# Side-chain swaps in a minibinder for a RelE/ParE family toxin

The target is a type II toxin-antitoxin system RelE/ParE family toxin from Alphaproteobacteria.

Target sequence: MHVRFSDTAEADLQAIYDHIEDDSPQAAQKVVDRLIFAAYQLGDFPFLGRPGKIQQTREWSVSGTSYFIVYAINDDGAHIDVETIIHTSRLFPSDEA

Starting binder: MREMMAKLRRLVARLRYLAAQESDDFLAVYREASAQHNRIAEAADPDDEEVWSFVEEMYERQVGLKQQWDRAQRRKAGLPQ

This is the structural model for those sequences.
Amino acid sequence: MHVRFSDTAEADLQAIYDHIEDDSPQAAQKVVDRLIFAAYQLGDFPFLGRPGKIQQTREWSVSGTSYFIVYAINDDGAHIDVETIIHTSRLFPSDEA
Amino acid sequence: MREMMAKLRRLVARLRYLAAQESDDFLAVYREASAQHNRIAEAADPDDEEVWSFVEEMYERQVGLKQQWDRAQRRKAGLPQ
Repeated sequence: MHVRFSDTAEADLQAIYDHIEDDSPQAAQKVVDRLIFAAYQLGDFPFLGRPGKIQQTREWSVSGTSYFIVYAINDDGAHIDVETIIHTSRLFPSDEA
Repeated sequence: MREMMAKLRRLVARLRYLAAQESDDFLAVYREASAQHNRIAEAADPDDEEVWSFVEEMYERQVGLKQQWDRAQRRKAGLPQ
């Protein structure tokens, strides 16, 4: 399947880079590259994430990072829509759940 | 589900062997393992932690072997690692 990033997911990747870059630009790049690679793997493994709290979404925790990918398998059967990428310590609503 | 999981374990074991041998048969078995992985993950109960732990473990093994295979193919072709 073809993987597409939403505008939100692209902004999330930038925010992740910026957050980590304060400590290490090299670490920031490694994490972002790993998340991008993981997102593209969903094209071959569409069901790798568990069904999410939001109807019609799946959630996949990317091993070796503190992030998970929220995505949808589009009804056209051809696309994976990456909707957002979230840090586990910032789980909404981690403070409210 | 146990039979589907056992089949994937055998496919991943075969991938490990084929990657070590740098065999041209790797990609065909990789595609079969990927299809089996998707069948298991699609059928899995969202709350079955044992199955989801298995799904994650097999994914990591399978992708690691593909990366190993890809490195070997680039080396044979004289390409950058």

Every complex described here is a computed model, so all binding outcomes are predictions, not measurements.

## Design 1: Gln49 and His59

What happens with glutamine in place of Glu49 and histidine in place of Tyr59, both in the binder's third helix?

Result: The design ranks far below the starting binder, which remains the running best. Originally, Glu49 forms a salt bridge with target Arg50, and Tyr59 lies against target Gln41, Phe45, Leu48 and Trp60. Losing a charge and shrinking a ring could both matter, but the variant has no reliable placement to inspect.

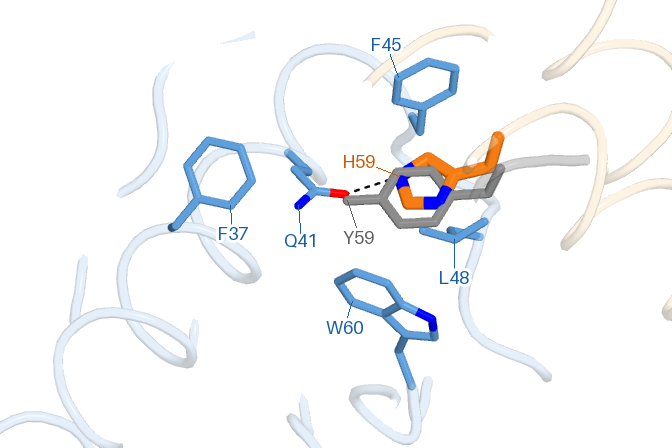
Histidine in place of Tyr59 near target Phe45, Leu48 and Trp60, with the old side chain gray, the new one orange and target residues blue. Each close-up shows one of several predicted models, with close polar atoms joined by dashes; the text follows the consensus of the predictions, so the two can differ.

## Design 2: Asp49 and Leu59

How does the binder fare with aspartate in place of Glu49 and leucine in place of Tyr59?

Result: The modelled interaction gets much weaker, again with no trustworthy binding position. Aspartate keeps the charge but may fall short of target Arg50, while leucine lacks tyrosine's broad aromatic face.

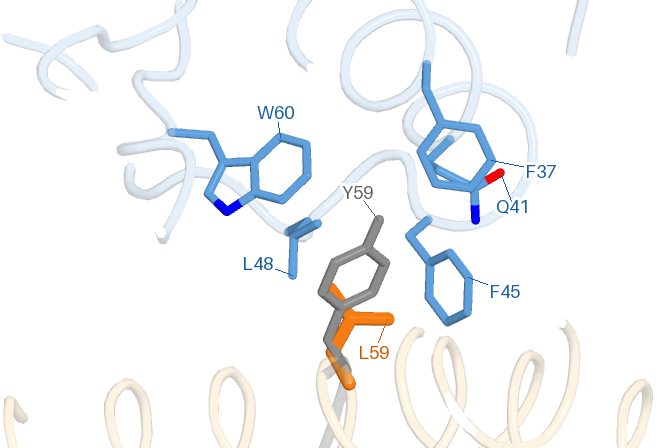
Leucine in place of Tyr59, overlaid on the earlier design's pose near target Phe45, Leu48 and Trp60.

## Design 3: Glu25 and Lys34

What follows from glutamate in place of Asp25 and lysine in place of Ser34, both in the binder's second helix?

Result: This design ranks higher and becomes the running best. Lys34 keeps serine's contact with target Phe45 and adds a salt bridge to target Asp44. Binder Tyr59 gains a hydrogen bond to target Gln41, while binder Gln62 eases away from Phe45. Position 25 has no lasting contact either way, so lysine is the likelier contributor, though it is not tested alone.

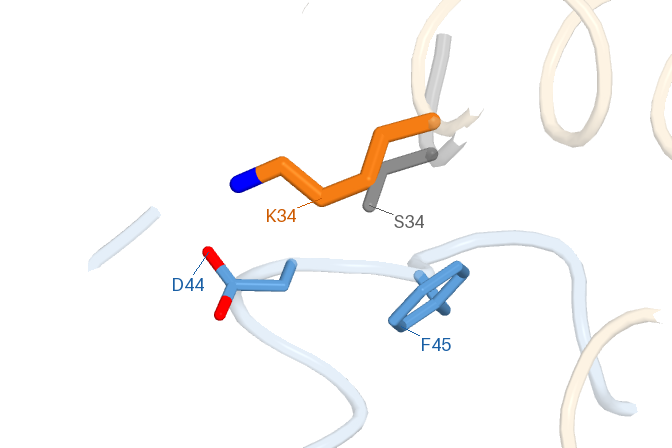
Lysine in place of Ser34, with target Asp44 and Phe45.

## Design 4: Glu59 and Ser60

What do glutamate in place of Tyr59 and serine in place of Glu60 do in the binder's third helix?

Result: The ranking is essentially unchanged, and design 3 stays the running best. Of tyrosine's partners, Glu59 retains only target Trp60, while either residue at binder position 60 just grazes target Ser63.

The binder shifts. Its Arg31 replaces Lys34 as the salt-bridge partner of target Asp44 and meets target Phe45. Its His37 trades Phe45 for a hydrogen bond to the backbone of target Leu48, and its Asn38 loses one to the Asp44 backbone. The new contacts may offset the losses.

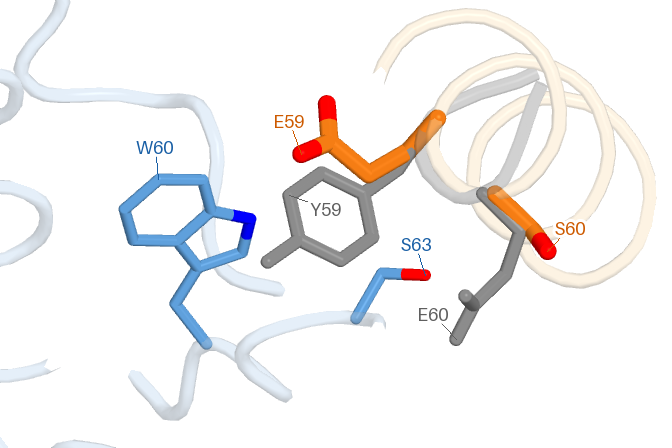
Glutamate in place of Tyr59 and serine in place of Glu60, with target Trp60 and Ser63 and the old binder overlaid on the new pose.

## Design 5: Asp38 and Phe52

What comes of aspartate in place of Asn38, in the binder's second helix, and phenylalanine in place of Trp52, in its third?

Result: The design ranks far lower and cannot be placed reliably. In the running best, Asn38 touches target Phe47 and hydrogen-bonds to the backbone of target Asp44, while Trp52 covers the target loop from Gly49 to Pro51. Aspartate lacks asparagine's hydrogen-bond donor and phenylalanine offers less surface, so either could be responsible.

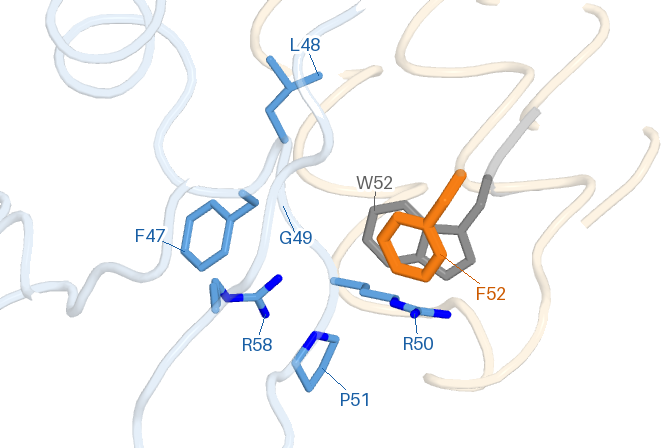
Phenylalanine in place of Trp52, with target Phe47 to Pro51 and Arg58.

## Design 6: Arg49 and Val56

How does the binder's third helix respond to arginine in place of Glu49 and valine in place of Glu56?

Result: The modelled interaction gets weaker. Arg49 puts a positive charge near target Arg50, where there was a salt bridge. Valine cannot make Glu56's hydrogen bonds to target Trp60 and Ser63. Binder Glu60 picks up Ser63, but binder Tyr59 loses its bond to target Gln41.

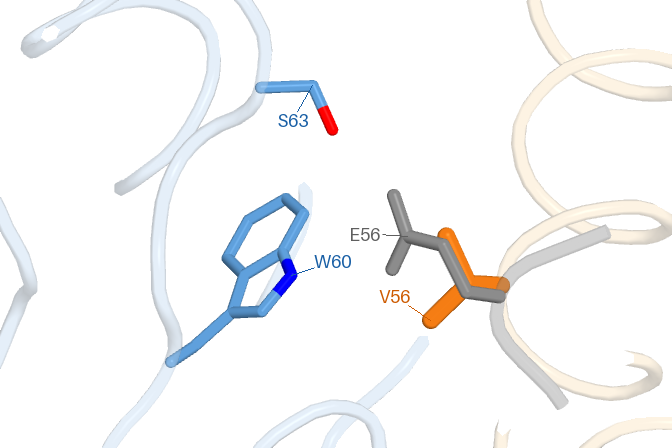
Valine in place of Glu56, with target Trp60 and Ser63.

## Design 7: Tyr42 and Val56

What about tyrosine in place of Glu42, in the binder's second helix, with valine in place of Glu56?

Result: It ranks below the running best. Tyr42 rests on target Phe47, as glutamate does. Val56 only brushes target Leu48, giving up the bonds to target Trp60 and Ser63, and binder Glu60 again takes over Ser63. The valine shared with design 6 is a plausible cause.

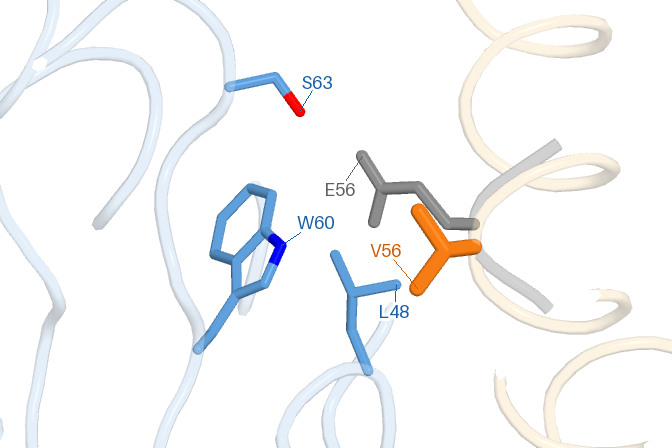
Valine in place of Glu56, with target Leu48, Trp60 and Ser63.

## Design 8: Lys49 and Leu59

What is the effect of lysine in place of Glu49 and leucine in place of Tyr59?

Result: The ranking drops sharply. Lys49 finds no stable partner, ending the salt bridge to target Arg50. Leu59 still meets target Phe45, Leu48 and Trp60, but not Gln41. Binder Trp52 leaves target Gly49 and Arg50 for Leu48, and binder Glu56 loses its bond to Trp60, so the disruption appears to spread along the helix.

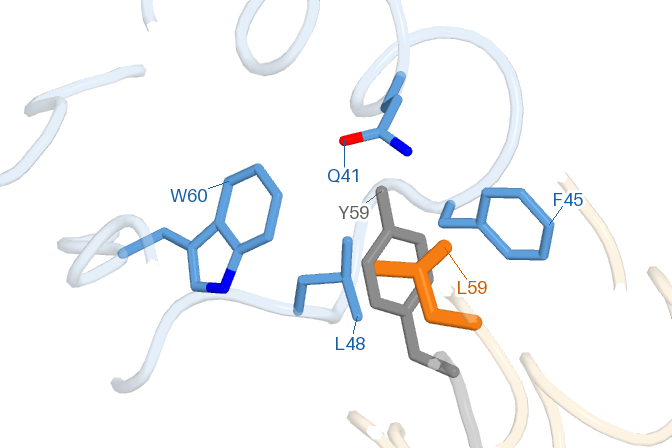
Leucine in place of Tyr59, with target Gln41, Phe45, Leu48 and Trp60.

## Design 9: Asp42 and Tyr52

What happens with aspartate in place of Glu42 and tyrosine in place of Trp52?

Result: The modelled interaction holds about level, and design 3 remains the running best. Asp42 keeps the contact with target Phe47. Tyr52 stays on target Arg50 but loses Gly49 and Pro51, and binder Tyr59 drops its bond to target Gln41. A smaller aromatic ring seems adequate in this combination.

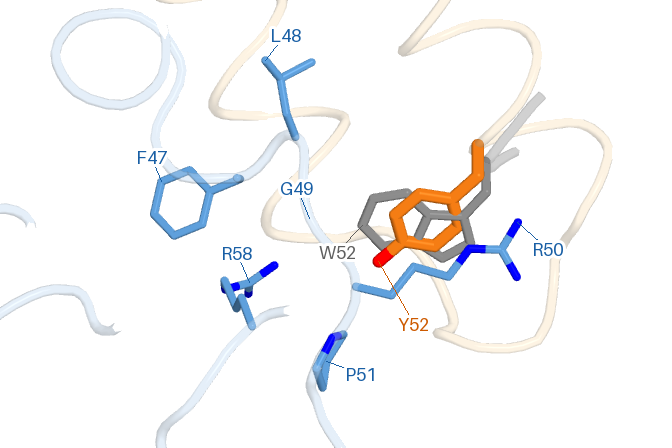
Tyrosine in place of Trp52, with target Phe47 to Pro51 and Arg58.

## Design 10: Gln42 and His63

How do glutamine in place of Glu42 and, in the binder's third helix, histidine in place of Val63 fare?

Result: The design ranks much lower. Gln42 still touches target Phe47. Val63 only skims target Gln41 and Phe45, whereas His63 lies against target Phe37. Binder Glu56 loses its bond to target Trp60, while binder Glu60 gains one to target Ser63. The bulkier histidine may nudge the helix, though these contacts hardly explain so large a drop.

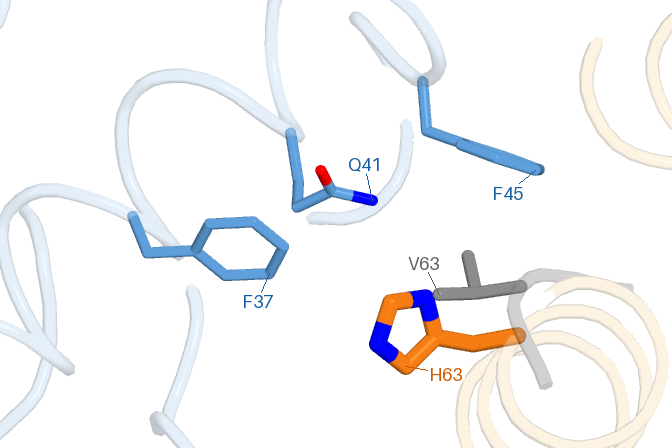
Histidine in place of Val63, with target Phe37, Gln41 and Phe45.

## Design 11: Arg3 and Gly72

What follows from arginine in place of Glu3, in the binder's first helix, and glycine in place of Ala72, in its third?

Result: The modelled interaction gets stronger, making this the running best. Neither position contacts the target consistently, before or after, and binder Tyr59 loses its hydrogen bond to target Gln41. The contacts do not explain the gain.

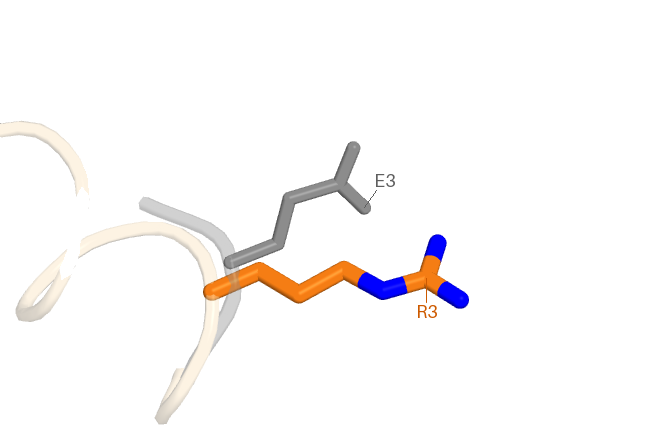
Arginine in place of Glu3, with no target residue near enough to draw.

## Design 12: Asp42 and Asp60

What do aspartate in place of Glu42 and aspartate in place of Glu60 do to the binder?

Result: It ranks far below the running best, with no dependable binding position. Both swaps keep the charge but shorten the side chain, one beside target Phe47 and one just reaching target Ser63. Design 9 tolerates Asp42, which points toward Asp60 or the combination, although the underlying binder differs.

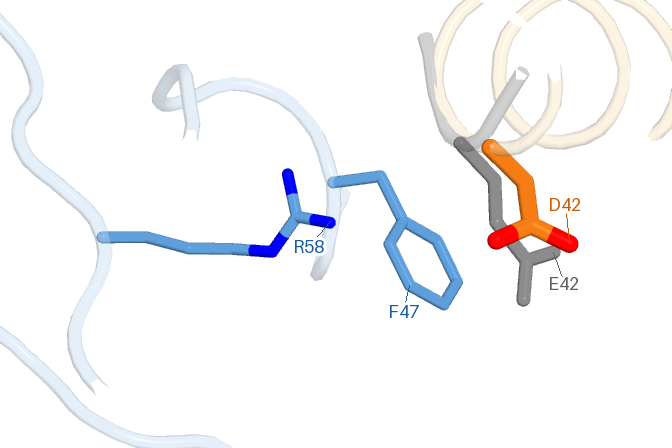
Aspartate in place of Glu42, with target Phe47 and Arg58.

## Design 13: Leu42 and Asp60

What about leucine in place of Glu42, with aspartate in place of Glu60?

Result: The modelled interaction weakens. Leu42 preserves the contact with target Phe47, and Asp60 grazes target Ser63 as glutamate does. Binder Glu56, a helical turn from position 60, loses its bond to target Trp60, which may contribute to the decline.

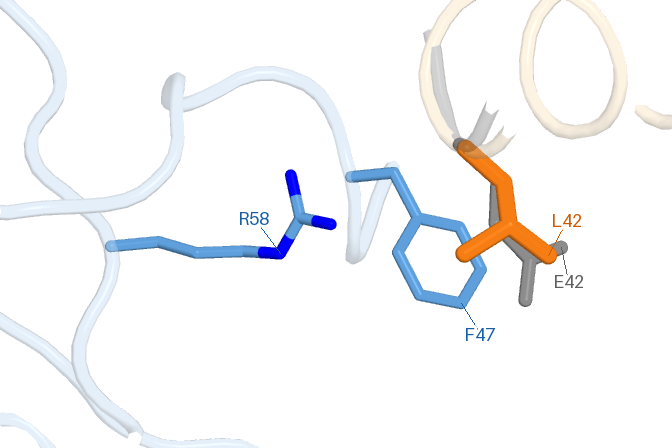
Leucine in place of Glu42, with target Phe47 and Arg58.

## Design 14: Asp42 and Asn62

What comes of aspartate in place of Glu42 and, in the binder's third helix, asparagine in place of Gln62?

Result: The design ranks lower. Position 42 stays against target Phe47, and position 62 still only brushes target Phe45. Both new residues generally favor helices less than the old ones, but the contacts themselves offer no explanation.

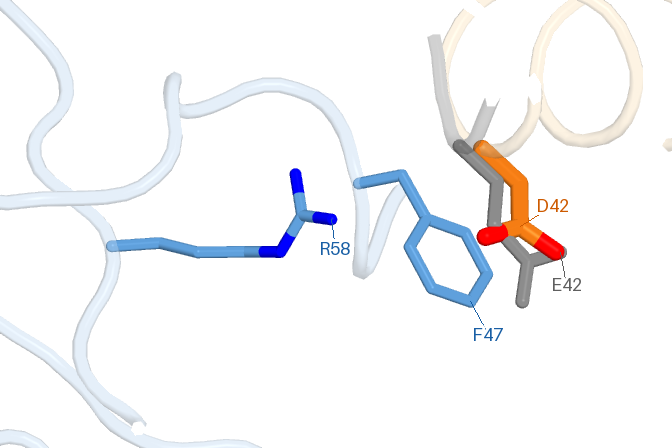
Aspartate in place of Glu42, shown beside target Phe47 and Arg58.

## Design 15: Phe30 and Gly41

How does the binder's second helix respond to phenylalanine in place of Tyr30 and glycine in place of Ala41?

Result: The design ranks higher and takes over as the running best. Phe30 gives up tyrosine's faint contact with target Phe45. Gly41 exchanges alanine's packing against target Phe47 for a backbone hydrogen bond to target Arg58. Binder Val55 now meets target Leu48, and binder Tyr59 regains its bond to target Gln41. Removing the methyl group may allow a closer fit, though the swaps are not tested separately.

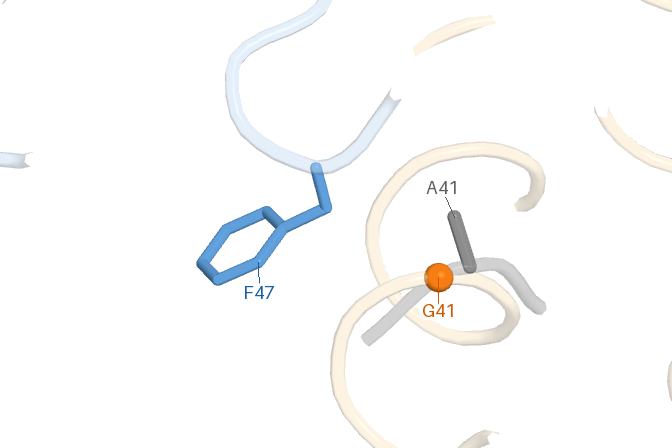
Glycine in place of Ala41, with target Phe47.

## Design 16: Gln42 and Arg49

What is the effect of glutamine in place of Glu42 and arginine in place of Glu49?

Result: The modelled interaction gets far weaker. The binder shifts, and its contacts from position 42 to target Phe47 and from position 49 to target Arg50 disappear. Binder Pro46 loses its backbone hydrogen bond to Arg50, and binder Val55 leaves target Leu48. Trading acids for a neutral and a positive residue probably suits this arginine-bearing surface poorly.

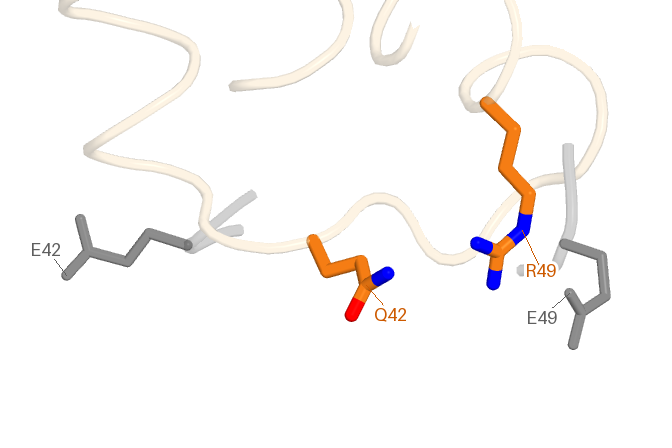
Glutamine in place of Glu42 and arginine in place of Glu49, with the old binder overlaid on the new pose and no target residue near enough to draw.

## The final binder

Design 15 is the overall best, ranking far above the start with a confidently predicted interface. It carries Arg3, Glu25, Phe30, Lys34, Gly41 and Gly72.

Final sequence: MRRMMAKLRRLVARLRYLAAQESDEFLAVFREAKAQHNRIGEAADPDDEEVWSFVEEMYERQVGLKQQWDRGQRRKAGLPQ

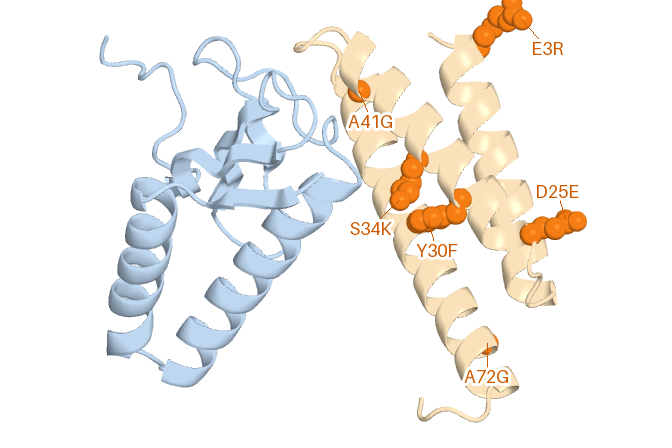
The final complex, with the target pale blue, the binder pale orange and side chains that differ from the start as orange spheres.

## What this target wants from a binder

The predictions favor covering the target loop from Phe45 to Pro51. Binder His37, Asn38, Glu42 and Val55 pack against its Phe45, Phe47 and Leu48, while Pro46 and an aromatic residue at 52 cover its far end. Binder Tyr59 spans target Gln41, Phe45, Leu48 and Trp60, although a shifted pose accommodates glutamate there.

Around this patch, the models favor complementary polar groups: binder Lys34 for target Asp44, binder Glu49 for target Arg50, and binder Glu56 for target Trp60 and Ser63. Glycine at binder position 41 appears to let the backbone reach target Arg58.

The predictions argue against replacing binder Glu49, particularly with a positive residue, and against disturbing Glu56's bond to target Trp60. Binders with Asp60, His63 or Asp38 with Phe52 also rank lower, and no swap of Glu42 accompanies a gain. Because the swaps all come in pairs, these preferences for individual positions remain inferences.